Tuning an antibody against a bacterial nucleotidyltransferase domain protein

The starting design is an antibody Fv that sits across two helical stretches and an adjoining loop of its target, a bacterial polymerase beta nucleotidyltransferase domain-containing protein.

Target: MTMPNMPTLASELVQQIVDLVVQTCDPEKIVLFGSRARGTNKPDSDIDLFVVVKEASEPEWERSRPIDEALWPLRIPVDTQVVVRTPAEIEEWKGASLALETKALREGKVLYERQR

Starting design: VH: EVQLVQSGAEVKKPGSSVKVSCKASGYTFTNYYISWVRQAPGQGLEWMGVILPGLGITNYAQKFQGRVTITADESTSTAYMELSSLRSEDTAVYYCARFDYRRGYVLDYWGQGTLVTVSS VL: NFMLTQPHSVSESPGKTVTISCTRSSGSIDSRGLQWYQQRPGSAPTTVIYEGSKRPSGVPDRFSGSIDSSSNSASLTISGLKTEDEADYYCQSPDYPSYSFVFGGGTKLTVL

A model of the two together, with the target as the first chain:
């Protein structure tokens, strides 16, 4: 996985984002997915993160807000897309109707995982 | 208790630079953003930029882009703001403030302010 | 970018109620990210309201905040005015598209 133009800074940026997400929501796992995980990305491609949290009470579409708020002041030069799910939802999901989750689990690169 | 303690007042000539320090205590320095805000005499508050000390990543207001540099030293828990090419309209009190993204980006603790006077 | 417009000054007697407005020039005002700061002469600002209506610990409940979407404005209301409330008051809101923060012009409150 590389970001053209600034490969050293881009790698550091992804790790810094991961560290901030861990600090914000104490996840079980963070997986990079999408074109950057496949190595087919362009310089302006999104950073796509699939975040597994132990429990969540909010609807799926509201869960990324604390992470988005933590990241916003950094003025990251590409869009960051965060999807937040629980292990129960991943197990329940196991059909192919949720393409993003399927791609993340099949094609993704684990950037962070809590020891079990 | 959270404290932000800034360096003392400075008198500068036009065209020079100033570097103001902001020493933080009472919290984990690398876990919170620090913003810089200035206030010209008799005027309102103006946001200059922000840093996350743990990551060293900065975001500057457009007006100051190219003249301001915000840095942080984790070993001393100190943030710095350097403003270059000073002009008389840069005469102001400069504040650092801790920035809480969990509470709507509120500036919940402020330094005491540093008066910078630019005079020819 | 947008502007936040506040009255230049307001005054009221001790024990009475005052309201300070903060009107957003473009885009919809909302409570998320809307703060109010108090600045006494010679001092740094301190927070009196965050997220439109929430009070930090230690701020008296006679300070309240509200949003009026029909006028695209926020209000800081101070009841039971005390002489110690004499200060400048600033509203603030993030400008999400520009990754920046906007302050209102400030309002001087005089307690007669």
């Amino acid at each position: 996985m590389t970001m053209p133009n600034m490969p050293t800074l881009a790698s550091e940026l992804v790790q810094q984002i991961v560290d901030l997400v861990v600090q914000t929501c104490d996840p079980e796992k963070i997986v990079l997915f999408g074109s950057r995980a496949r190595g087919t990305n362009k310089p302006d491609s999104d950073i796509d993160l699939f975040v597994v949290v132990k429990e969540a009470s909010e609807p799926e579409w509201e869960r990324s807000r604390p992470i988005d708020e933590a990241l916003w002041p950094l003025r990251i030069p590409v869009d960051t897309q965060v999807v937040v799910r629980t292990p129960a939802e991943i197990e329940e999901w196991k059909g192919a109707s949720l393409a993003l989750e399927t791609k993340a689990l099949r094609e993704g690169k684990v950037l962070y995982e809590r020891q079990r | 208790e959270v404290q932000l303690v800034q360096s003392g007042a400075e008198v500068k000539k036009p065209g020079s630079s100033v570097k103001v320090s902001c020493k933080a205590s009472g919290y984990t320095f690398t876990n919170y953003y620090i913003s810089w805000v200035r206030q010209a005499p008799g005027q309102g508050l103006e946001w200059m930029g922000v840093i996350l000390p743990g990551l060293g990543i900065t975001n500057y207001a457009q007006k100051f882009q190219g003249r301001v540099t915000i840095t942080a030293d984790e070993s001393t828990s100190t943030a710095y703001m350097e403003l270059s090419s000073l002009r008389s309209e840069d005469t102001a009190v400069y504040y650092c403030a801790r920035f809480d993204y969990r509470r709507g980006y509120v500036l919940d603790y402020w330094g005491q302010g540093t008066l910078v006077t630019v005079s020819s | 970018n947008f502007m936040l417009t506040q009255p230049h000054s307001v005054s009221e007697s001790p024990g009475k109620t005052v309201t300070i407005s903060c009107t957003r020039s473009s885009g919809s005002i909302d409570s998320r990210g809307l703060q109010w700061y108090q600045q006494r002469p010679g001092s740094a600002p301190t927070t009196v309201i965050y997220e439109g209506s929430k009070r930090p610990s230690g701020v008296p409940d006679r300070f309240s905040g509200s949003i009026d979407s029909s006028s695209n404005s926020a209000s800081l209301t101070i009841s039971g005015l005390k002489t110690e409330d004499e200060a400048d008051y600033y509203c603030q809101s993030p400008d999400y598209p520009s990754y920046s923060f906007v302050f209102g012009g400030g309002t001087k409150l005089t307690v007669l």

Binder residues carry H: (heavy) or L: (light), numbered sequentially along each chain; target residues have no prefix. The heavy loops cover Q16 to T24 and E69 to R75, while the third light loop gathers around W72. All structures and binding effects here are computed, not measured.

1. What does Y to V at position L:96 do? Prediction: the mutation is deleterious. Valine keeps the backbone hydrogen bond to W72 but loses the packing against it, probably because it is too short. Some heavy-chain contacts with L74 and Q16 also disappear.

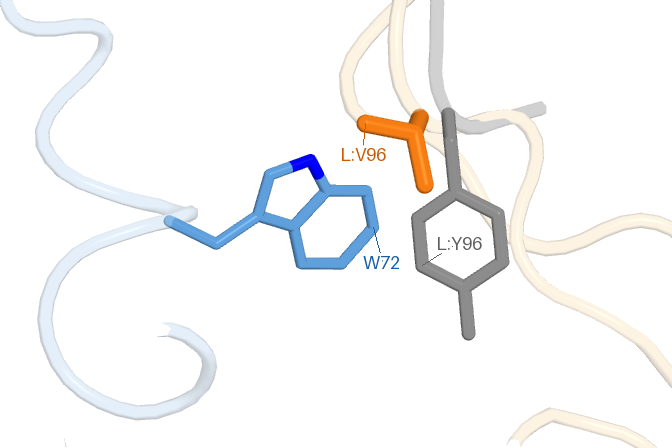
Y to V at L:96 beside W72, with the old side chain gray, the new one orange and the target blue. Throughout, dashed lines are the polar contacts of just the one model drawn; the discussion ignores those that don't recur across predictions.

2. How about L to W at position H:52 with Y to M at position L:96? Prediction: the pair is deleterious. Tryptophan keeps L20 but gives up L74, while methionine preserves both kinds of contact with W72. Neither mutation can be blamed alone.

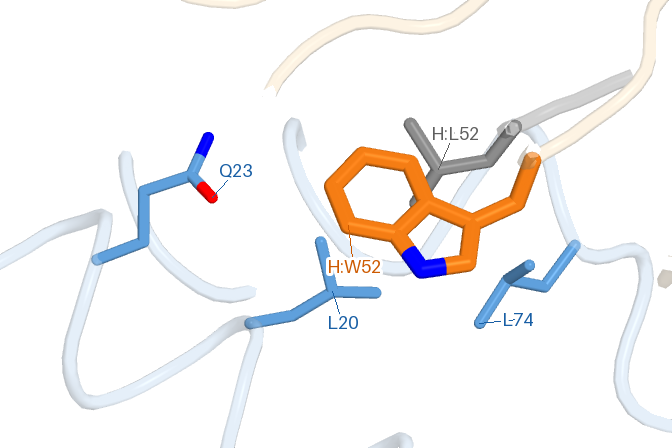
L to W at H:52, with L20, Q23 and L74.

3. What follows from T to A at position H:58? Prediction: it is beneficial, and this mutant becomes the running best. Threonine only grazes L74 and alanine makes no lasting contact, so the interface does not explain the gain.

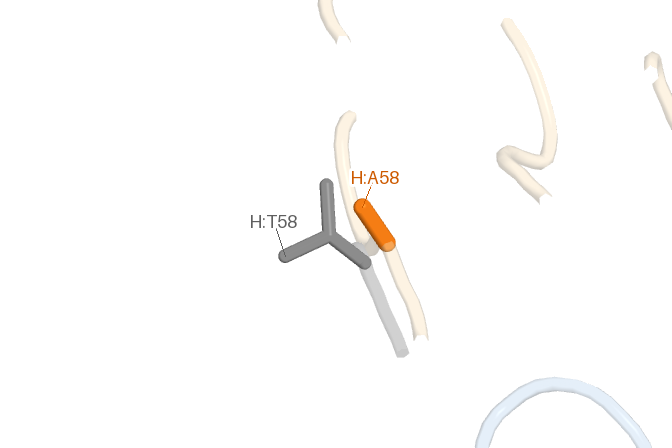
T to A at H:58, with no target residue near enough to draw.

4. What happens with P to N at position L:94 and Y to G at position L:99? Prediction: together they are deleterious. Asparagine still rests on W72, but glycine only brushes W72 and R75, where tyrosine lay against both. The missing ring is a plausible cause, though it is not tested separately.

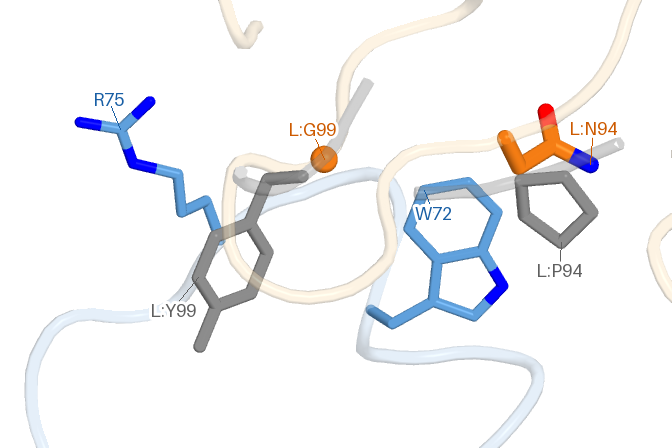
P to N at L:94 and Y to G at L:99, with W72 and R75.

5. How does Y to N at position H:33 fare? Prediction: strongly deleterious. Tyrosine hydrogen-bonds to the A70 backbone and covers P73 and L74. The mutant cannot be placed reliably on the target; a small polar amide may be a poor cover for this nonpolar patch.

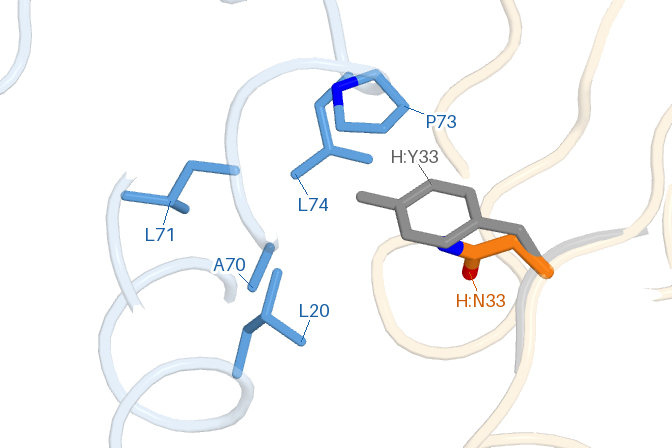
Y to N at H:33, overlaid on the earlier pose, with A70, P73 and L74.

6. And Y to F at position H:33? Prediction: this one is neutral, so tyrosine stays. Phenylalanine loses the bond to A70 but still covers P73 and L74. That suggests the ring matters more than the hydroxyl, although a new salt bridge between L:R32 and E69 may compensate.

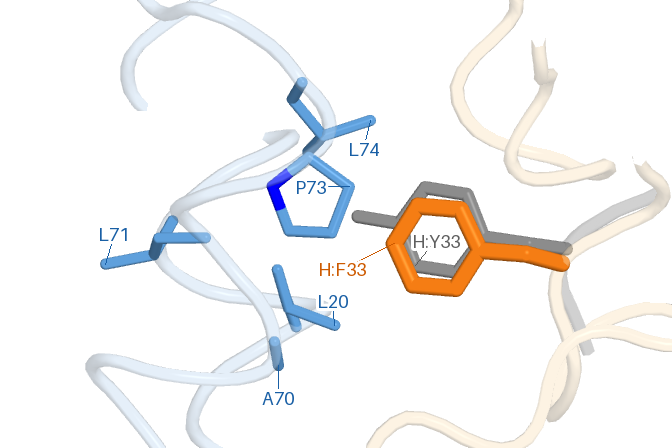
Y to F at H:33, with A70, P73 and L74.

7. What does S to D at position L:98 bring? Prediction: a neutral result, and it is not kept. A glancing contact with R75 becomes a backbone hydrogen bond, but the new negative charge forms no salt bridge with the arginine.

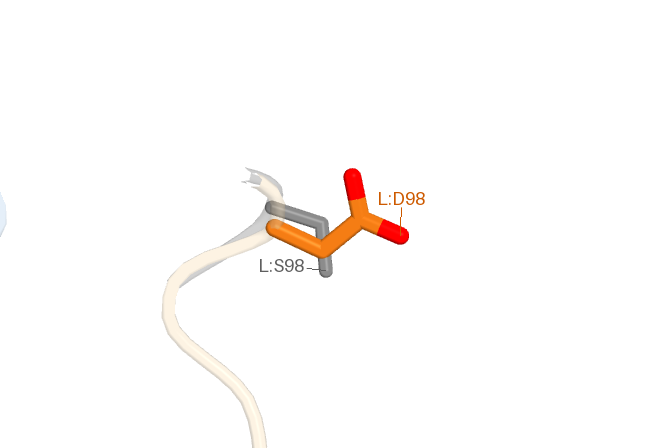
S to D at L:98, shown without target residues.

8. What about N to Q at position H:59? Prediction: the effect is strongly deleterious. Asparagine hydrogen-bonds to the P73 backbone and lies against R75, whereas the mutant has no dependable binding arrangement. Glutamine carries the same amide one carbon farther out, so reach seems to matter here.

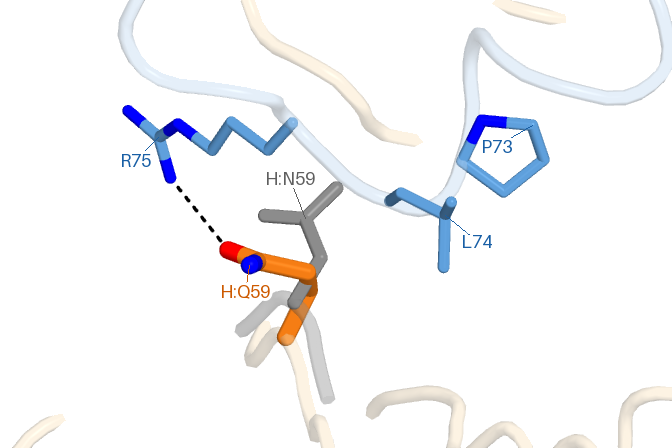
N to Q at H:59, with P73, L74 and R75.

9. Where does L to Y at position H:52 lead? Prediction: it is neutral, leaving the running best unchanged. Tyrosine keeps L20 and trades L74 for a hydrogen bond to Q23. Meanwhile H:N31 and H:Y101 lose their bonds to Q23, so the changes may cancel.

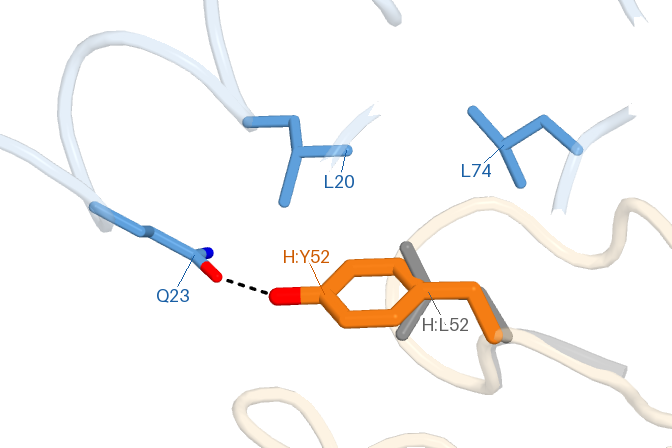
L to Y at H:52, with L20, Q23 and L74.

10. What comes of Y to V at position H:33? Prediction: a strongly deleterious change. Valine hardly reaches A70 and P73, and tyrosine's hydrogen bond and L74 contact are gone. Set beside phenylalanine, this suggests that being nonpolar is not enough without a ring's size and shape.

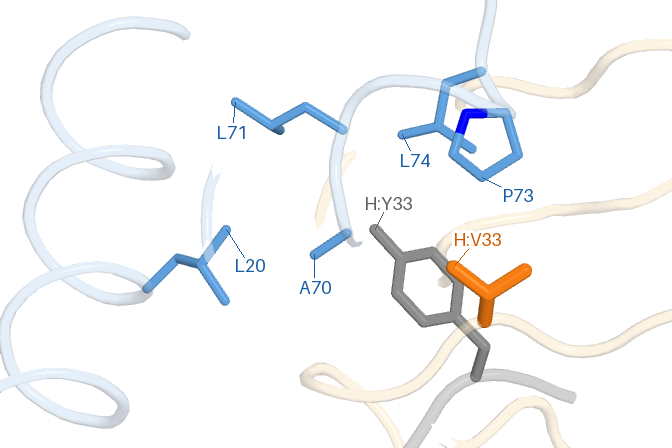
Y to V at H:33, with A70, P73 and L74.

11. How does G to L at position H:54 play out? Prediction: it is beneficial, and joins H:A58 in the running best. Glycine has no stable contact, while leucine settles against L20 and Q23. Covering that helix surface apparently outweighs a lost backbone hydrogen bond between H:N31 and Q23.

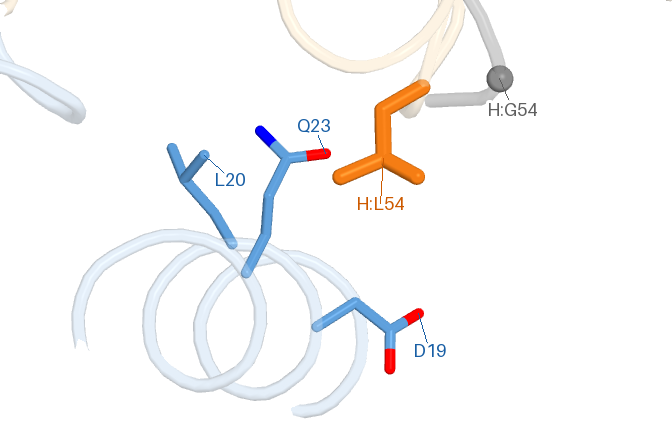
G to L at H:54, with D19, L20 and Q23.

12. What of Y to R at position H:101 with Y to A at position L:99? Prediction: the combination is strongly deleterious. H:Y101 hydrogen-bonds to T24 and lies on E69 and A70, while L:Y99 meets W72 and R75. Without them no reliable complex emerges, perhaps because both chains lose a broad contact at once.

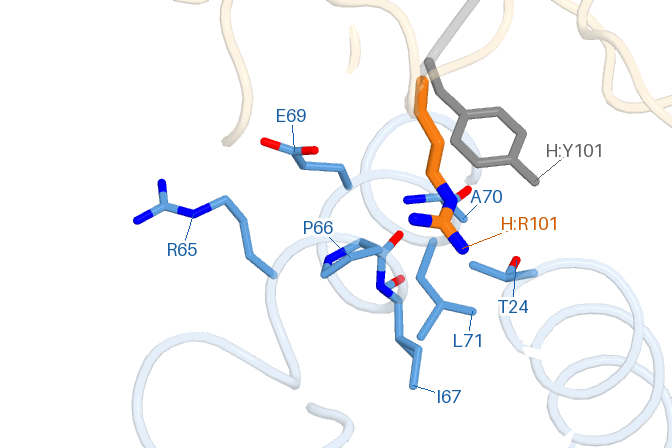
Y to R at H:101, overlaid on the earlier pose, with T24, E69 and A70.

13. What do Y to H at position H:33 and P to D at position L:97 do? Prediction: the pair is beneficial, and both enter the running best. Histidine, a smaller polar ring, keeps the A70 backbone bond and sits against A70 and P73, leaving L74. Elsewhere H:T30 gains hydrogen bonding to Q23, and H:Y101 loses its bond to T24. Position L:97 has no steady contact before or after, but could act through loop shape, so the credit belongs to the pair.

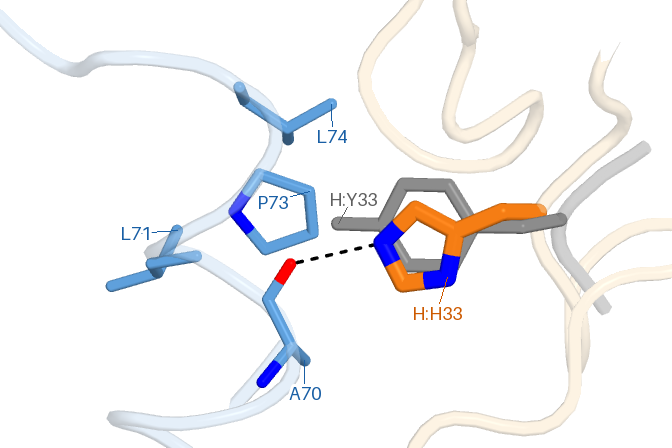
Y to H at H:33, with A70, P73 and L74.

14. How about D to L at position L:95 with S to I at position L:100? Prediction: strongly deleterious. Both original residues only skim W72, yet the mutant's placement becomes uncertain. Direct contacts do not explain this; the polar residues may help shape their loop.

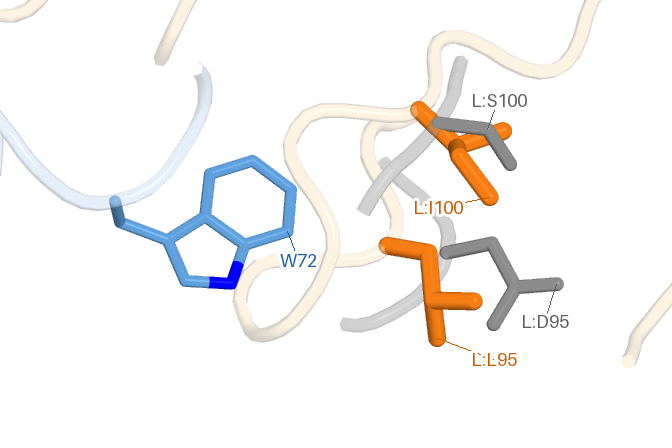
D to L at L:95 and S to I at L:100, overlaid on the earlier pose, with W72.

15. What results from Y to E at position L:96? Prediction: the mutation is deleterious and is dropped. Glutamate still touches W72, but a flexible, charged side chain probably suits tryptophan less well than a ring does. H:H33 also loses P73, and H:I57 loses Q16.

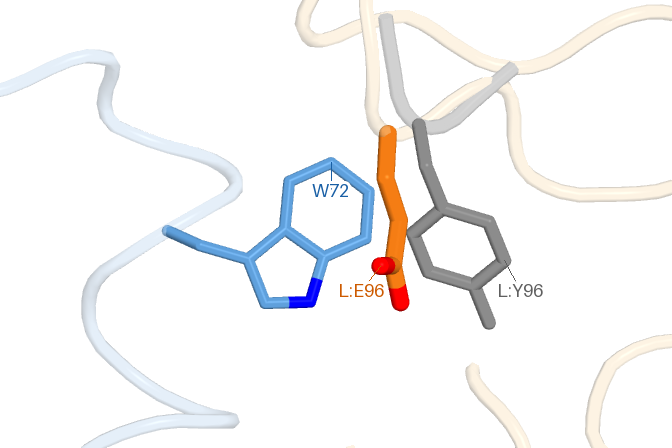
Y to E at L:96, with W72.

The overall best is mutant 13, carrying H:H33, H:L54, H:A58 and L:D97. It is predicted to be far better than the start, with a confidently modelled interface.

Final design: VH: EVQLVQSGAEVKKPGSSVKVSCKASGYTFTNYHISWVRQAPGQGLEWMGVILPLLGIANYAQKFQGRVTITADESTSTAYMELSSLRSEDTAVYYCARFDYRRGYVLDYWGQGTLVTVSS VL: NFMLTQPHSVSESPGKTVTISCTRSSGSIDSRGLQWYQQRPGSAPTTVIYEGSKRPSGVPDRFSGSIDSSSNSASLTISGLKTEDEADYYCQSPDYDSYSFVFGGGTKLTVL

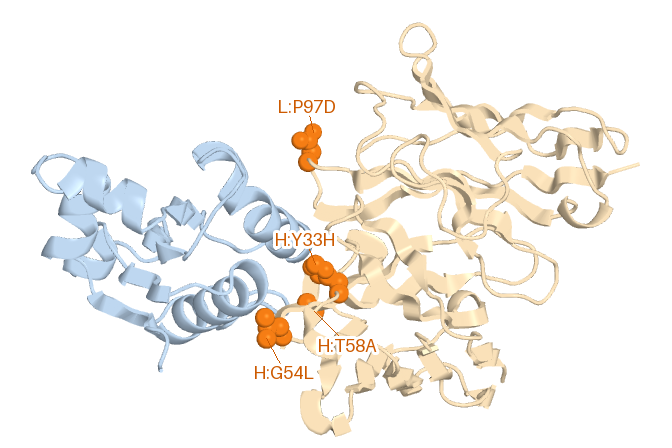
The final complex, with the target pale blue, the binder pale orange and the mutated side chains as orange spheres.

The predictions favor a binder that surrounds W72 and P73 with rings: H:Y105, L:Y96, L:Y99 and L:F101, with H:Y101 alongside on E69 and A70. At H:33 they favor tyrosine, phenylalanine or histidine, the last tested only with L:D97. They also favor asparagine at H:59 for the P73 backbone, leucine at H:54 over L20 and Q23, and, for unclear reasons, alanine at H:58. They argue against small ringless residues at H:33, a longer amide at H:59, and valine or glutamate at L:96. On the evidence of paired mutations only, they also discourage removing the rings at H:101 and L:99 or making L:95 and L:100 bulky and nonpolar.